A binder for this site must cover a nonpolar patch on the target's helices while also accommodating acidic side chains on a loop and an arginine on a helix. The target is a SpoU-type tRNA/rRNA methyltransferase domain-containing protein from the bacterial candidate phyla, and the binder is a helical miniprotein of 71 residues.

Target sequence: MSDKTFYLIAHNIRSLYNVGSIFRIADSFRVSKIYLTGYSGTPHNVRLRKTALGAEQNVPWEYSRQVKRLIHTLKQKKITIVGLENNISGTTLLNKFRPRFPLALLLGEEIAGIQKPLLRLCDSVVEIPMHGEKESLNVAVACGIACYHIRTEAG

Starting binder: SREELLRRIRQVLRILRMFKGPNPGYVAFILEILFEGYRAEAAASGDGDADDEVERLLRRFLRDDADDDDN

A model of the two together, with the target as the first chain:
Amino acid sequence: MSDKTFYLIAHNIRSLYNVGSIFRIADSFRVSKIYLTGYSGTPHNVRLRKTALGAEQNVPWEYSRQVKRLIHTLKQKKITIVGLENNISGTTLLNKFRPRFPLALLLGEEIAGIQKPLLRLCDSVVEIPMHGEKESLNVAVACGIACYHIRTEAG
Amino acid sequence: SREELLRRIRQVLRILRMFKGPNPGYVAFILEILFEGYRAEAAASGDGDADDEVERLLRRFLRDDADDDDN
Repeated sequence: MSDKTFYLIAHNIRSLYNVGSIFRIADSFRVSKIYLTGYSGTPHNVRLRKTALGAEQNVPWEYSRQVKRLIHTLKQKKITIVGLENNISGTTLLNKFRPRFPLALLLGEEIAGIQKPLLRLCDSVVEIPMHGEKESLNVAVACGIACYHIRTEAG
Repeated sequence: SREELLRRIRQVLRILRMFKGPNPGYVAFILEILFEGYRAEAAASGDGDADDEVERLLRRFLRDDADDDDN
């Protein structure tokens, strides 16, 4: 089975440690490329590399300041944009989501999440079922759960 | 705190059971990501006890997986 094209868009991730963990996740699940957007840090910073543990050397990445321009470019290439966000209407539960490739998973800021104009650009939004707990997951943990599901359900 | 970390671990484990067949290696990997965030926050505040708590919890979960394989 060949790996289908799967991107991550890490938009406005505040913590360099979270970005580093996202690189490890991407390496483990064979993500095709990470797009670092907005104020997300890059592998030039040593604090990011402390949690990336070399994964930043294995996973292609690039920085793009304007996430909306990036999303429009990806859509022109027929890449499905999937947002990962909780506590909004119109989502699909992640455990019931059937990914279609190529796709890009959009991750948002740790506290504010994905802003509504960006959510409107997503072809779909998935949310992790939380079983009544109101506390949000760490963005890297949520990313890991999503990547695991997407790669295991992709058949 | 230890109680908060345990609650987060239980939350993650409960969520993972909703997905088809996560193997123990992926569960351990997701827990390591959770612990890395905990360590990073503790290091920023100067709390050295966080590393000991993380190490103990990782040993507990890894040992439980090995014991299950023997049964």

All structures and binding effects here are computed rather than measured, and may be mistaken.

## Variant 1

Q: How is the Q11→R variant predicted to bind compared with the starting design?

A: It is predicted to bind more tightly. On binder helix 1, Q11 hydrogen-bonds to the backbone of target E135. Arginine keeps that bond, adds one to the backbone of target S136, lies against target M130, E133 and E135, and forms a salt bridge with E133. Its length and charge probably suit this acidic loop, although binder R8 loses its bridge to target E135. This variant becomes the current lead.

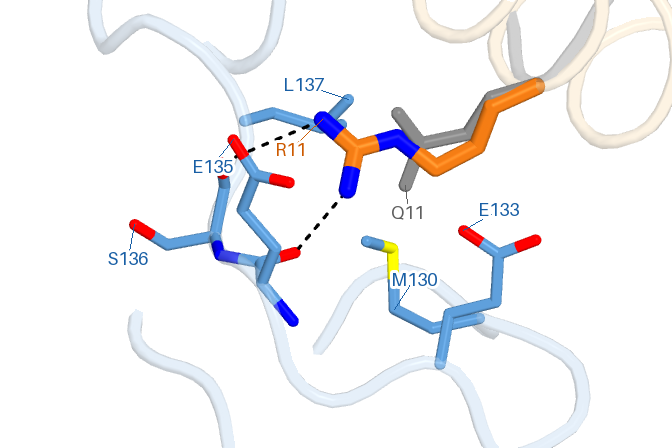
Q11→R beside target M130, E133, E135, S136 and L137, with the old side chain gray, the new one orange and target residues blue. Here and below, any dashes link polar atoms that lie close in one sampled model; the text follows the consensus of the predictions, so the two can differ.

## Variant 2

Q: Would M18→Q + F19→W + Y26→D be expected to bind less well than the current lead?

A: Yes, far weaker binding is predicted. In the lead, binder M18 rests on target P129 and H131, loop residue F19 nestles among target L94, N95, P129, I145 and H149, and Y26 on helix 2 meets target F29, G144 and Y148. The variant cannot be placed reliably. Tryptophan may be too bulky, but no single replacement can be blamed.

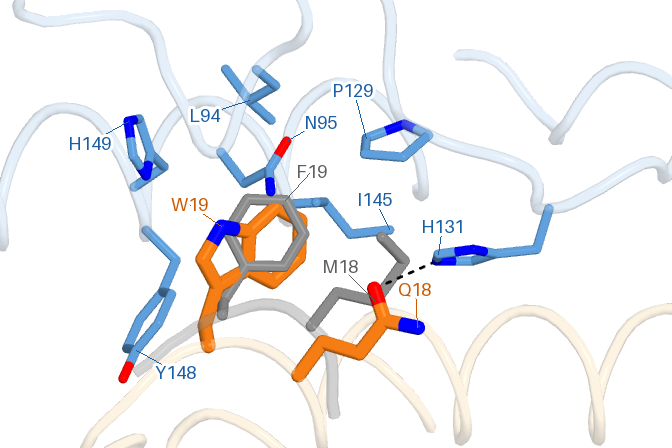
F19→W + M18→Q beside target L94, N95, P129, H131, I145, Y148 and H149.

## Variant 3

Q: Does M18→Q + D67→A show enhanced predicted affinity over the current lead?

A: No, it is predicted to be diminished. Binder Q18, on helix 1, still touches target P129 and H131, and its backbone hydrogen-bonds to target N95. Binder loop position 67 has no lasting target contact in either form, so suspicion falls on the glutamine.

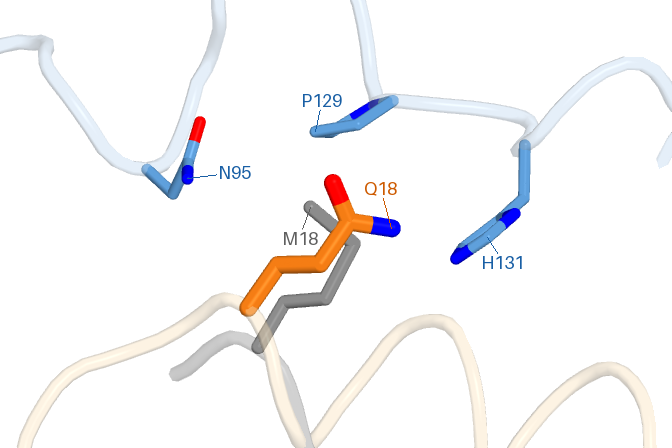
M18→Q beside target N95, P129 and H131.

## Variant 4

Q: How is M18→Q alone expected to bind relative to the current lead?

A: It is expected to bind more weakly. Glutamine retains methionine's contacts with target P129 and H131, hydrogen-bonds to H131, and bonds through its backbone to target N95. These bonds apparently do not repay the loss of a nonpolar side chain against proline, perhaps because an amide must shed water to sit there.

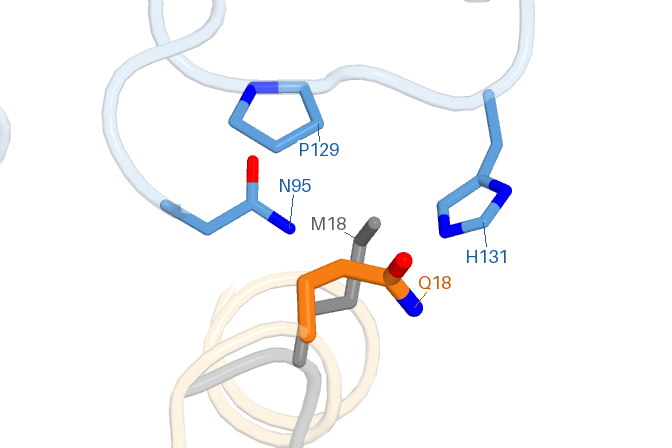
M18→Q with target N95, P129 and H131.

## Variant 5

Q: Should R11→F + F29→I be expected to bind less well than the current lead?

A: Yes, much weaker binding is expected. Binder F11 lies against target M130, E133 and L137 but cannot make arginine's salt bridge or hydrogen bonds. On helix 2, binder I29 keeps contact with target R24, I25 and S28 and adds target F29. Elsewhere, binder I15, I33 and A40 each lose some packing, while other residues gain some. Either replacement could be responsible.

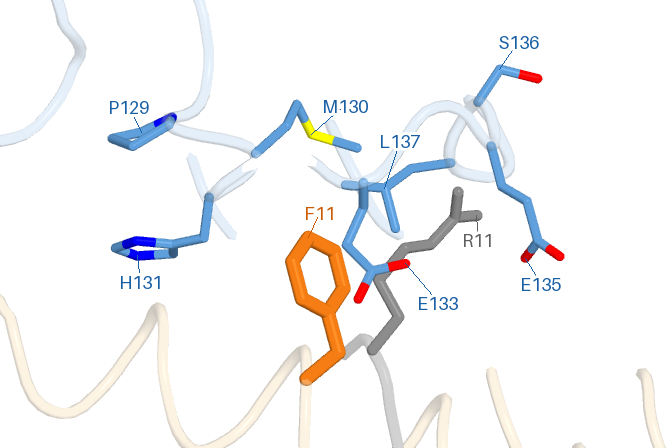
R11→F beside target residues including M130, E133, E135 and L137.

## Variant 6

Q: Is the computed affinity of R7→Y + L16→W enhanced over the current lead?

A: No, it is computed to fall sharply. On the lead's helix 1, R7 pairs with target E135 and L16 touches target I145. No dependable bound structure emerges for the variant. Tyrosine removes a complementary charge and tryptophan may crowd the nonpolar patch, but neither effect is isolated.

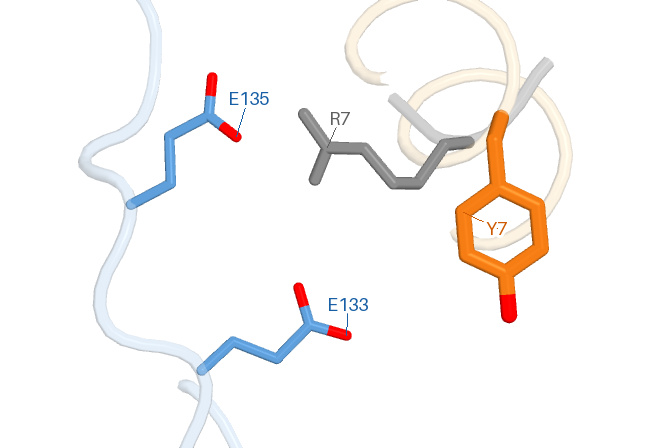
R7→Y near target E133 and E135, with the variant laid onto the earlier design's pose.

## Variant 7

Q: How does modelled binding of R11→E + N23→H + L34→E compare with the current lead?

A: It is modelled as far weaker, and the binder's placement is uncertain. In the lead, R11 pairs with target E133, loop residue N23 grazes target Y148, and L34 on helix 2 covers target V141. Glutamate could be repelled by the acidic loop at binder position 11 and be costly to bury at position 34.

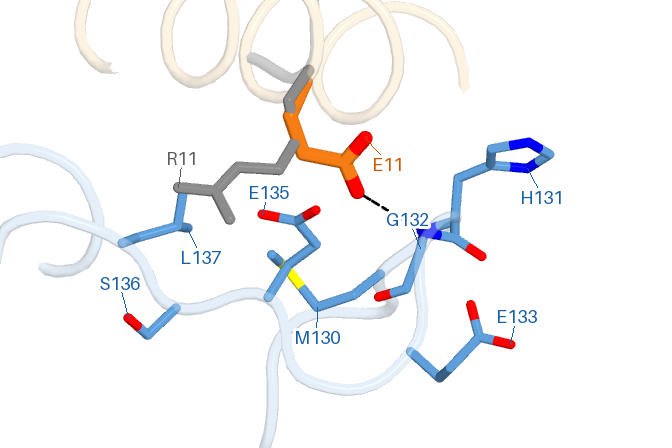
R11→E beside target residues including M130, E133, E135 and S136.

## Variant 8

Q: Is weaker binding expected from R7→Y + R11→N + G21→I than from the current lead?

A: Yes, a large loss is predicted. The replacements remove the arginines that pair with target E135 and E133, and put a branched residue in place of a flexible loop glycine that brushes target Y148. Lost charge and loop strain are both plausible, but there is no trustworthy complex to inspect.

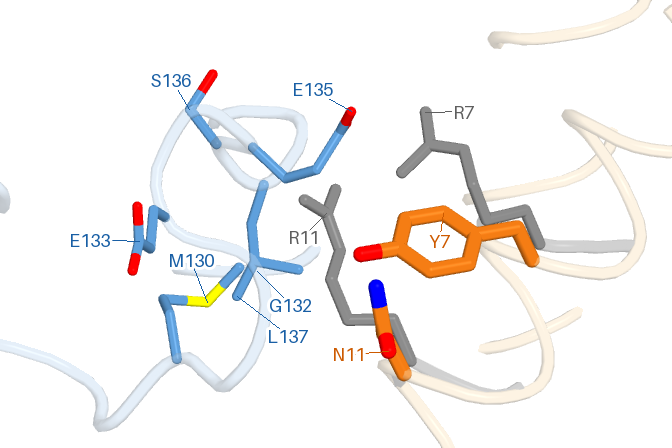
R11→N + R7→Y beside target M130, G132, E133, E135, S136 and L137.

## Variant 9

Q: Does R7→H + I33→M enhance predicted affinity over the current lead?

A: No, predicted affinity is diminished. Binder H7 only skims the acidic loop, giving up the bridge to target E135. On helix 2, binder M33 keeps target S21 and I25 but loses A140 and V141, suggesting that branched isoleucine fits better. Binder R11 also loses its bridge to target E133, and binder L34 parts from target V141. The replacements' separate shares are unknown.

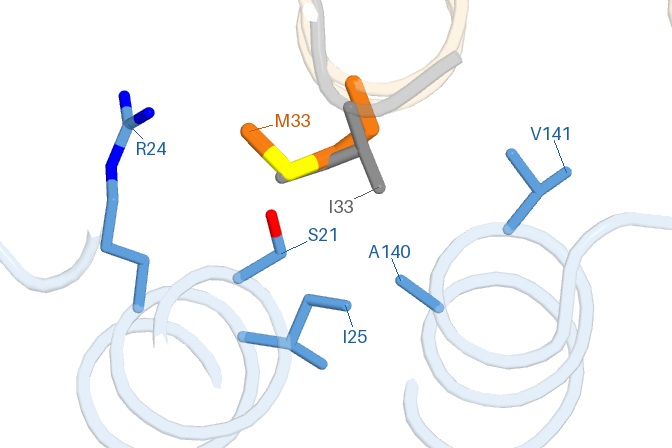
I33→M beside target S21, R24, I25, A140 and V141.

## Variant 10

Q: How is F19→Y predicted to bind compared with the current lead?

A: It is predicted to bind more weakly. Tyrosine adds only a hydroxyl, yet the ring leaves target L94, N95, P129 and I145, keeping H149 and picking up Y148. Binder L16 also loses target I145, while binder I15 gains it. The likely lesson is that this largely nonpolar recess accommodates the hydroxyl poorly.

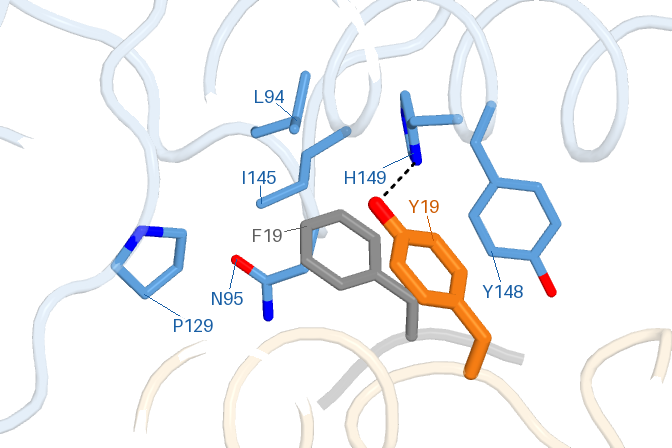
F19→Y beside target L94, N95, P129, I145, Y148 and H149.

## Variant 11

Q: Would R11→K + M18→L + L34→K be expected to bind less well than the current lead?

A: Yes, far weaker binding is expected, with no convincing docked arrangement. Binder K11 keeps the charge that faces target E133 but has less hydrogen-bonding capacity, and binder L18 changes the shape offered to target P129 and H131. Binder K34 puts a charge where leucine covers target V141. That echoes the earlier glutamate, although neither is tested alone.

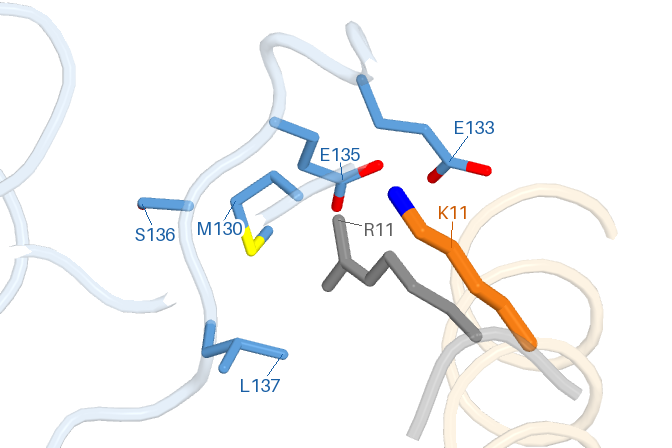
R11→K near target M130, E133, E135, S136 and L137, with the variant laid onto the earlier design's pose.

## Variant 12

Q: Does R14→Y + F19→L + A40→G show enhanced modelled affinity over the current lead?

A: No, it is modelled as greatly diminished. On helix 1, binder Y14 trades a salt bridge with target E133 for contact with target H131. Binder L19 holds target L94, N95 and H149 but no longer reaches P129 or I145. On helix 2, binder G40 lets go of target Y17. Each replacement surrenders something, and the losses may add up.

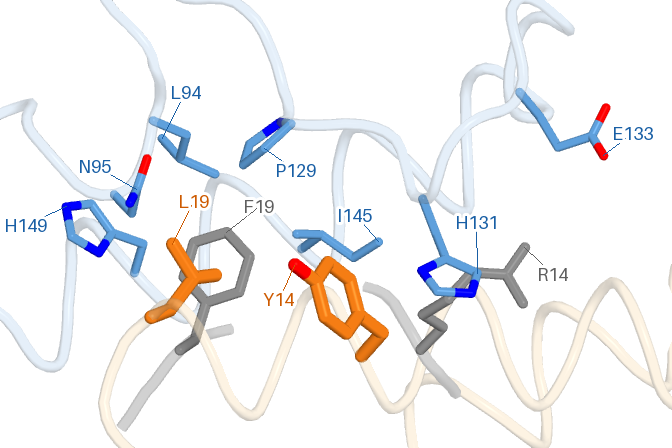
F19→L + R14→Y beside target L94, N95, P129, H131, E133, I145 and H149.

## Variant 13

Q: How is F19→Y + G37→N + E55→L computed to bind relative to the current lead?

A: It is computed to bind more weakly. Binder Y19 again shifts to target Y148 and H149, now hydrogen-bonding to the histidine. Binder N37 on helix 2 hydrogen-bonds to target N138, which glycine scarcely reaches. Binder position 55 on helix 3 makes no persistent contact either way. The new bonds seem unable to offset the displaced ring.

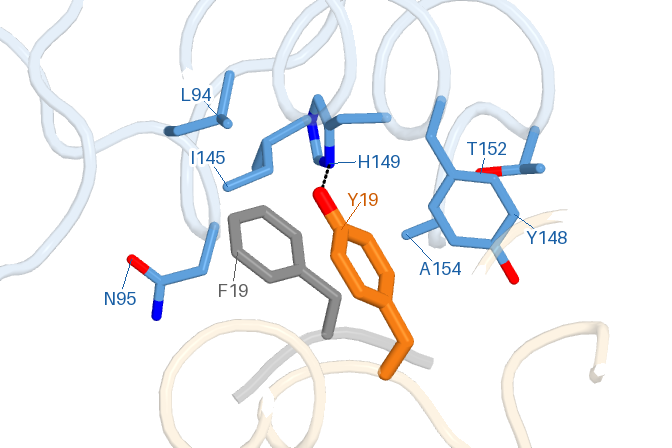
F19→Y beside target residues including L94, N95, I145, Y148 and H149.

## Variant 14

Q: Would R11→I + Y26→T be expected to bind less well than the current lead?

A: No, comparable binding is predicted, and the lead stays unchanged. Binder I11 retains only packing against target E133. Binder T26 keeps target Y148 but loses target F29 and the hydrogen bond to the backbone of target G144. The contacts do not explain why this costs so little, but arginine's network is evidently not indispensable.

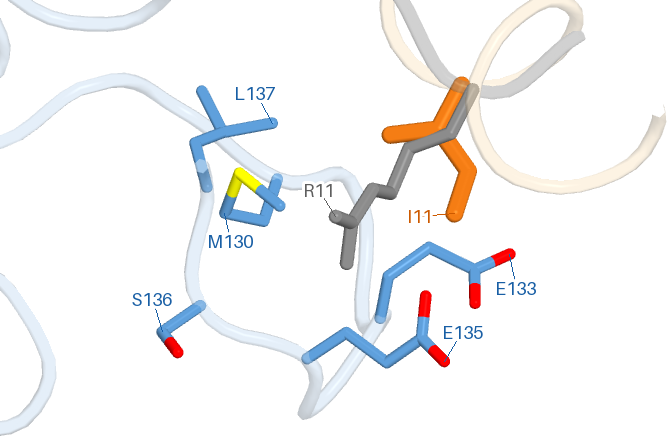
R11→I beside target M130, E133, E135, S136 and L137.

## Variant 15

Q: Is R39→L predicted to enhance affinity over the current lead?

A: No, a steep drop is predicted. Neither side chain at this helix 2 position makes lasting contact with the target, although binder R11 loses its bridge to target E133. The contacts leave so large an effect unexplained. A change in the binder's fold or overall charge is possible.

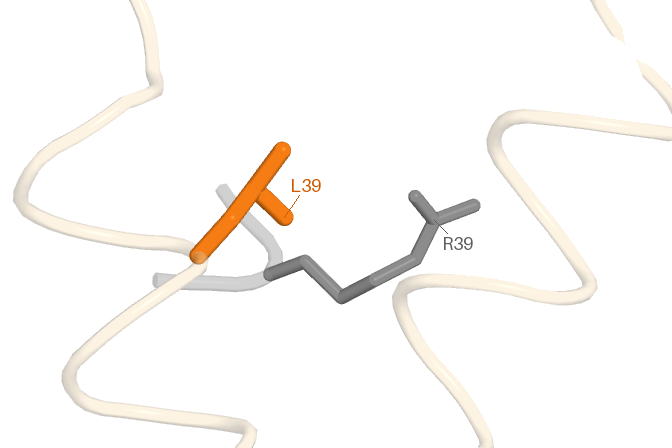
R39→L with the old binder laid onto the new pose and no target residue close enough to draw.

## Variant 16

Q: How is Y26→D + A40→H expected to bind compared with the current lead?

A: It is expected to bind more tightly. Binder D26 still touches target F29 and Y148, without tyrosine's bond to target G144. Binder H40 stays on target Y17, perhaps offering more surface than alanine. Binder I30 gains target I145 and the backbone of binder E36 hydrogen-bonds to target Y17, while binder I33 loses target S21. Neither replacement can be credited alone, and both join Q11→R in the current lead.

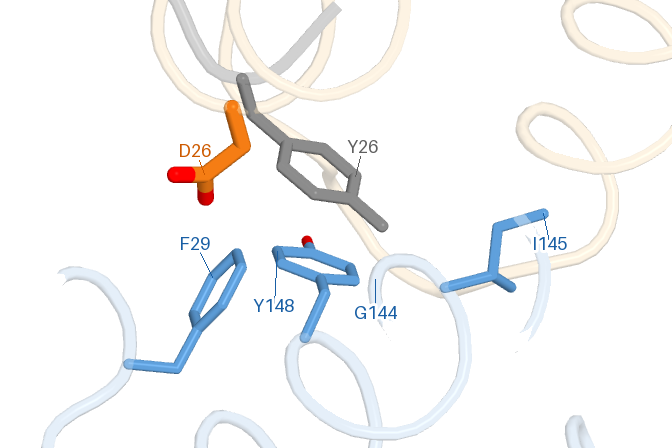
Y26→D beside target F29, G144, I145 and Y148.

## Variant 17

Q: Is N23→K + L34→A + S45→P expected to bind less well than the current lead?

A: No, better binding is predicted, and all three replacements are kept. Binder K23 still only brushes target Y148, binder A34 remains on target V141, and binder loop position 45 has no stable contact before or after. The gains lie elsewhere: binder R8 pairs with target E135, binder V12 reaches target V141, and binder Y38 hydrogen-bonds to the backbone of target N138. The smaller alanine may let the helices settle closer, though its role is not isolated.

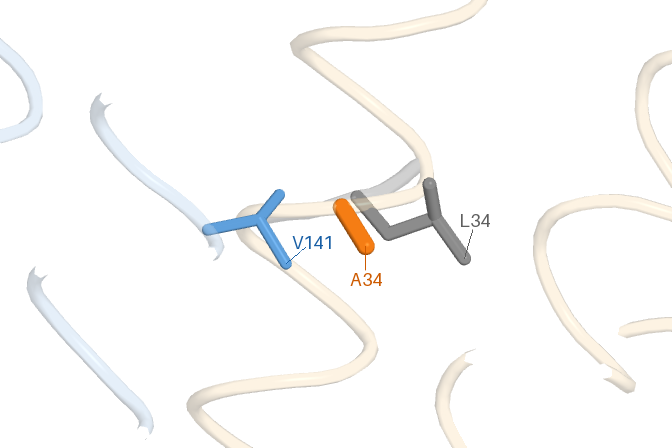
L34→A beside target V141.

## What the predictions favor

The best design overall carries Q11→R + N23→K + Y26→D + L34→A + A40→H + S45→P. It is predicted to bind far better than the start, with a confidently modelled interface.

Final binder: SREELLRRIRRVLRILRMFKGPKPGDVAFILEIAFEGYRHEAAAPGDGDADDEVERLLRRFLRDDADDDDN

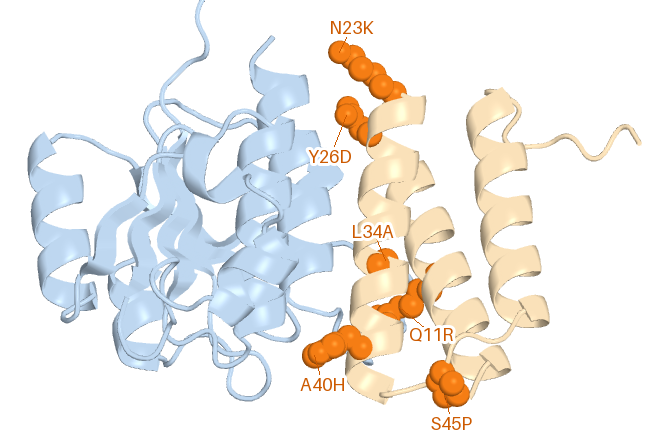
The whole final complex, with the target pale blue, the binder pale orange and side chains that differ from the start as orange spheres.

The predictions favor a closely fitted nonpolar center. The clearest preferences are binder F19 against target L94, I145 and H149, and binder M18 against target P129. Binder I15, F29, I30 and I33 extend that surface, and alanine suffices at binder position 34. Binder position 26 need not be aromatic, and histidine is accommodated at position 40, beside target Y17.

Around this center they favor complementary charge: arginines at binder positions 7, 8, 11 and 14 facing target E133 and E135, and glutamates at binder positions 32 and 36 facing target R24. They disfavor M18→Q, F19→Y and R39→L, the last despite its lack of steady target contact. Combined replacements also caution against a charge at binder position 34, tryptophan at 16 or 19, and giving up nonpolar packing for an extra hydrogen bond.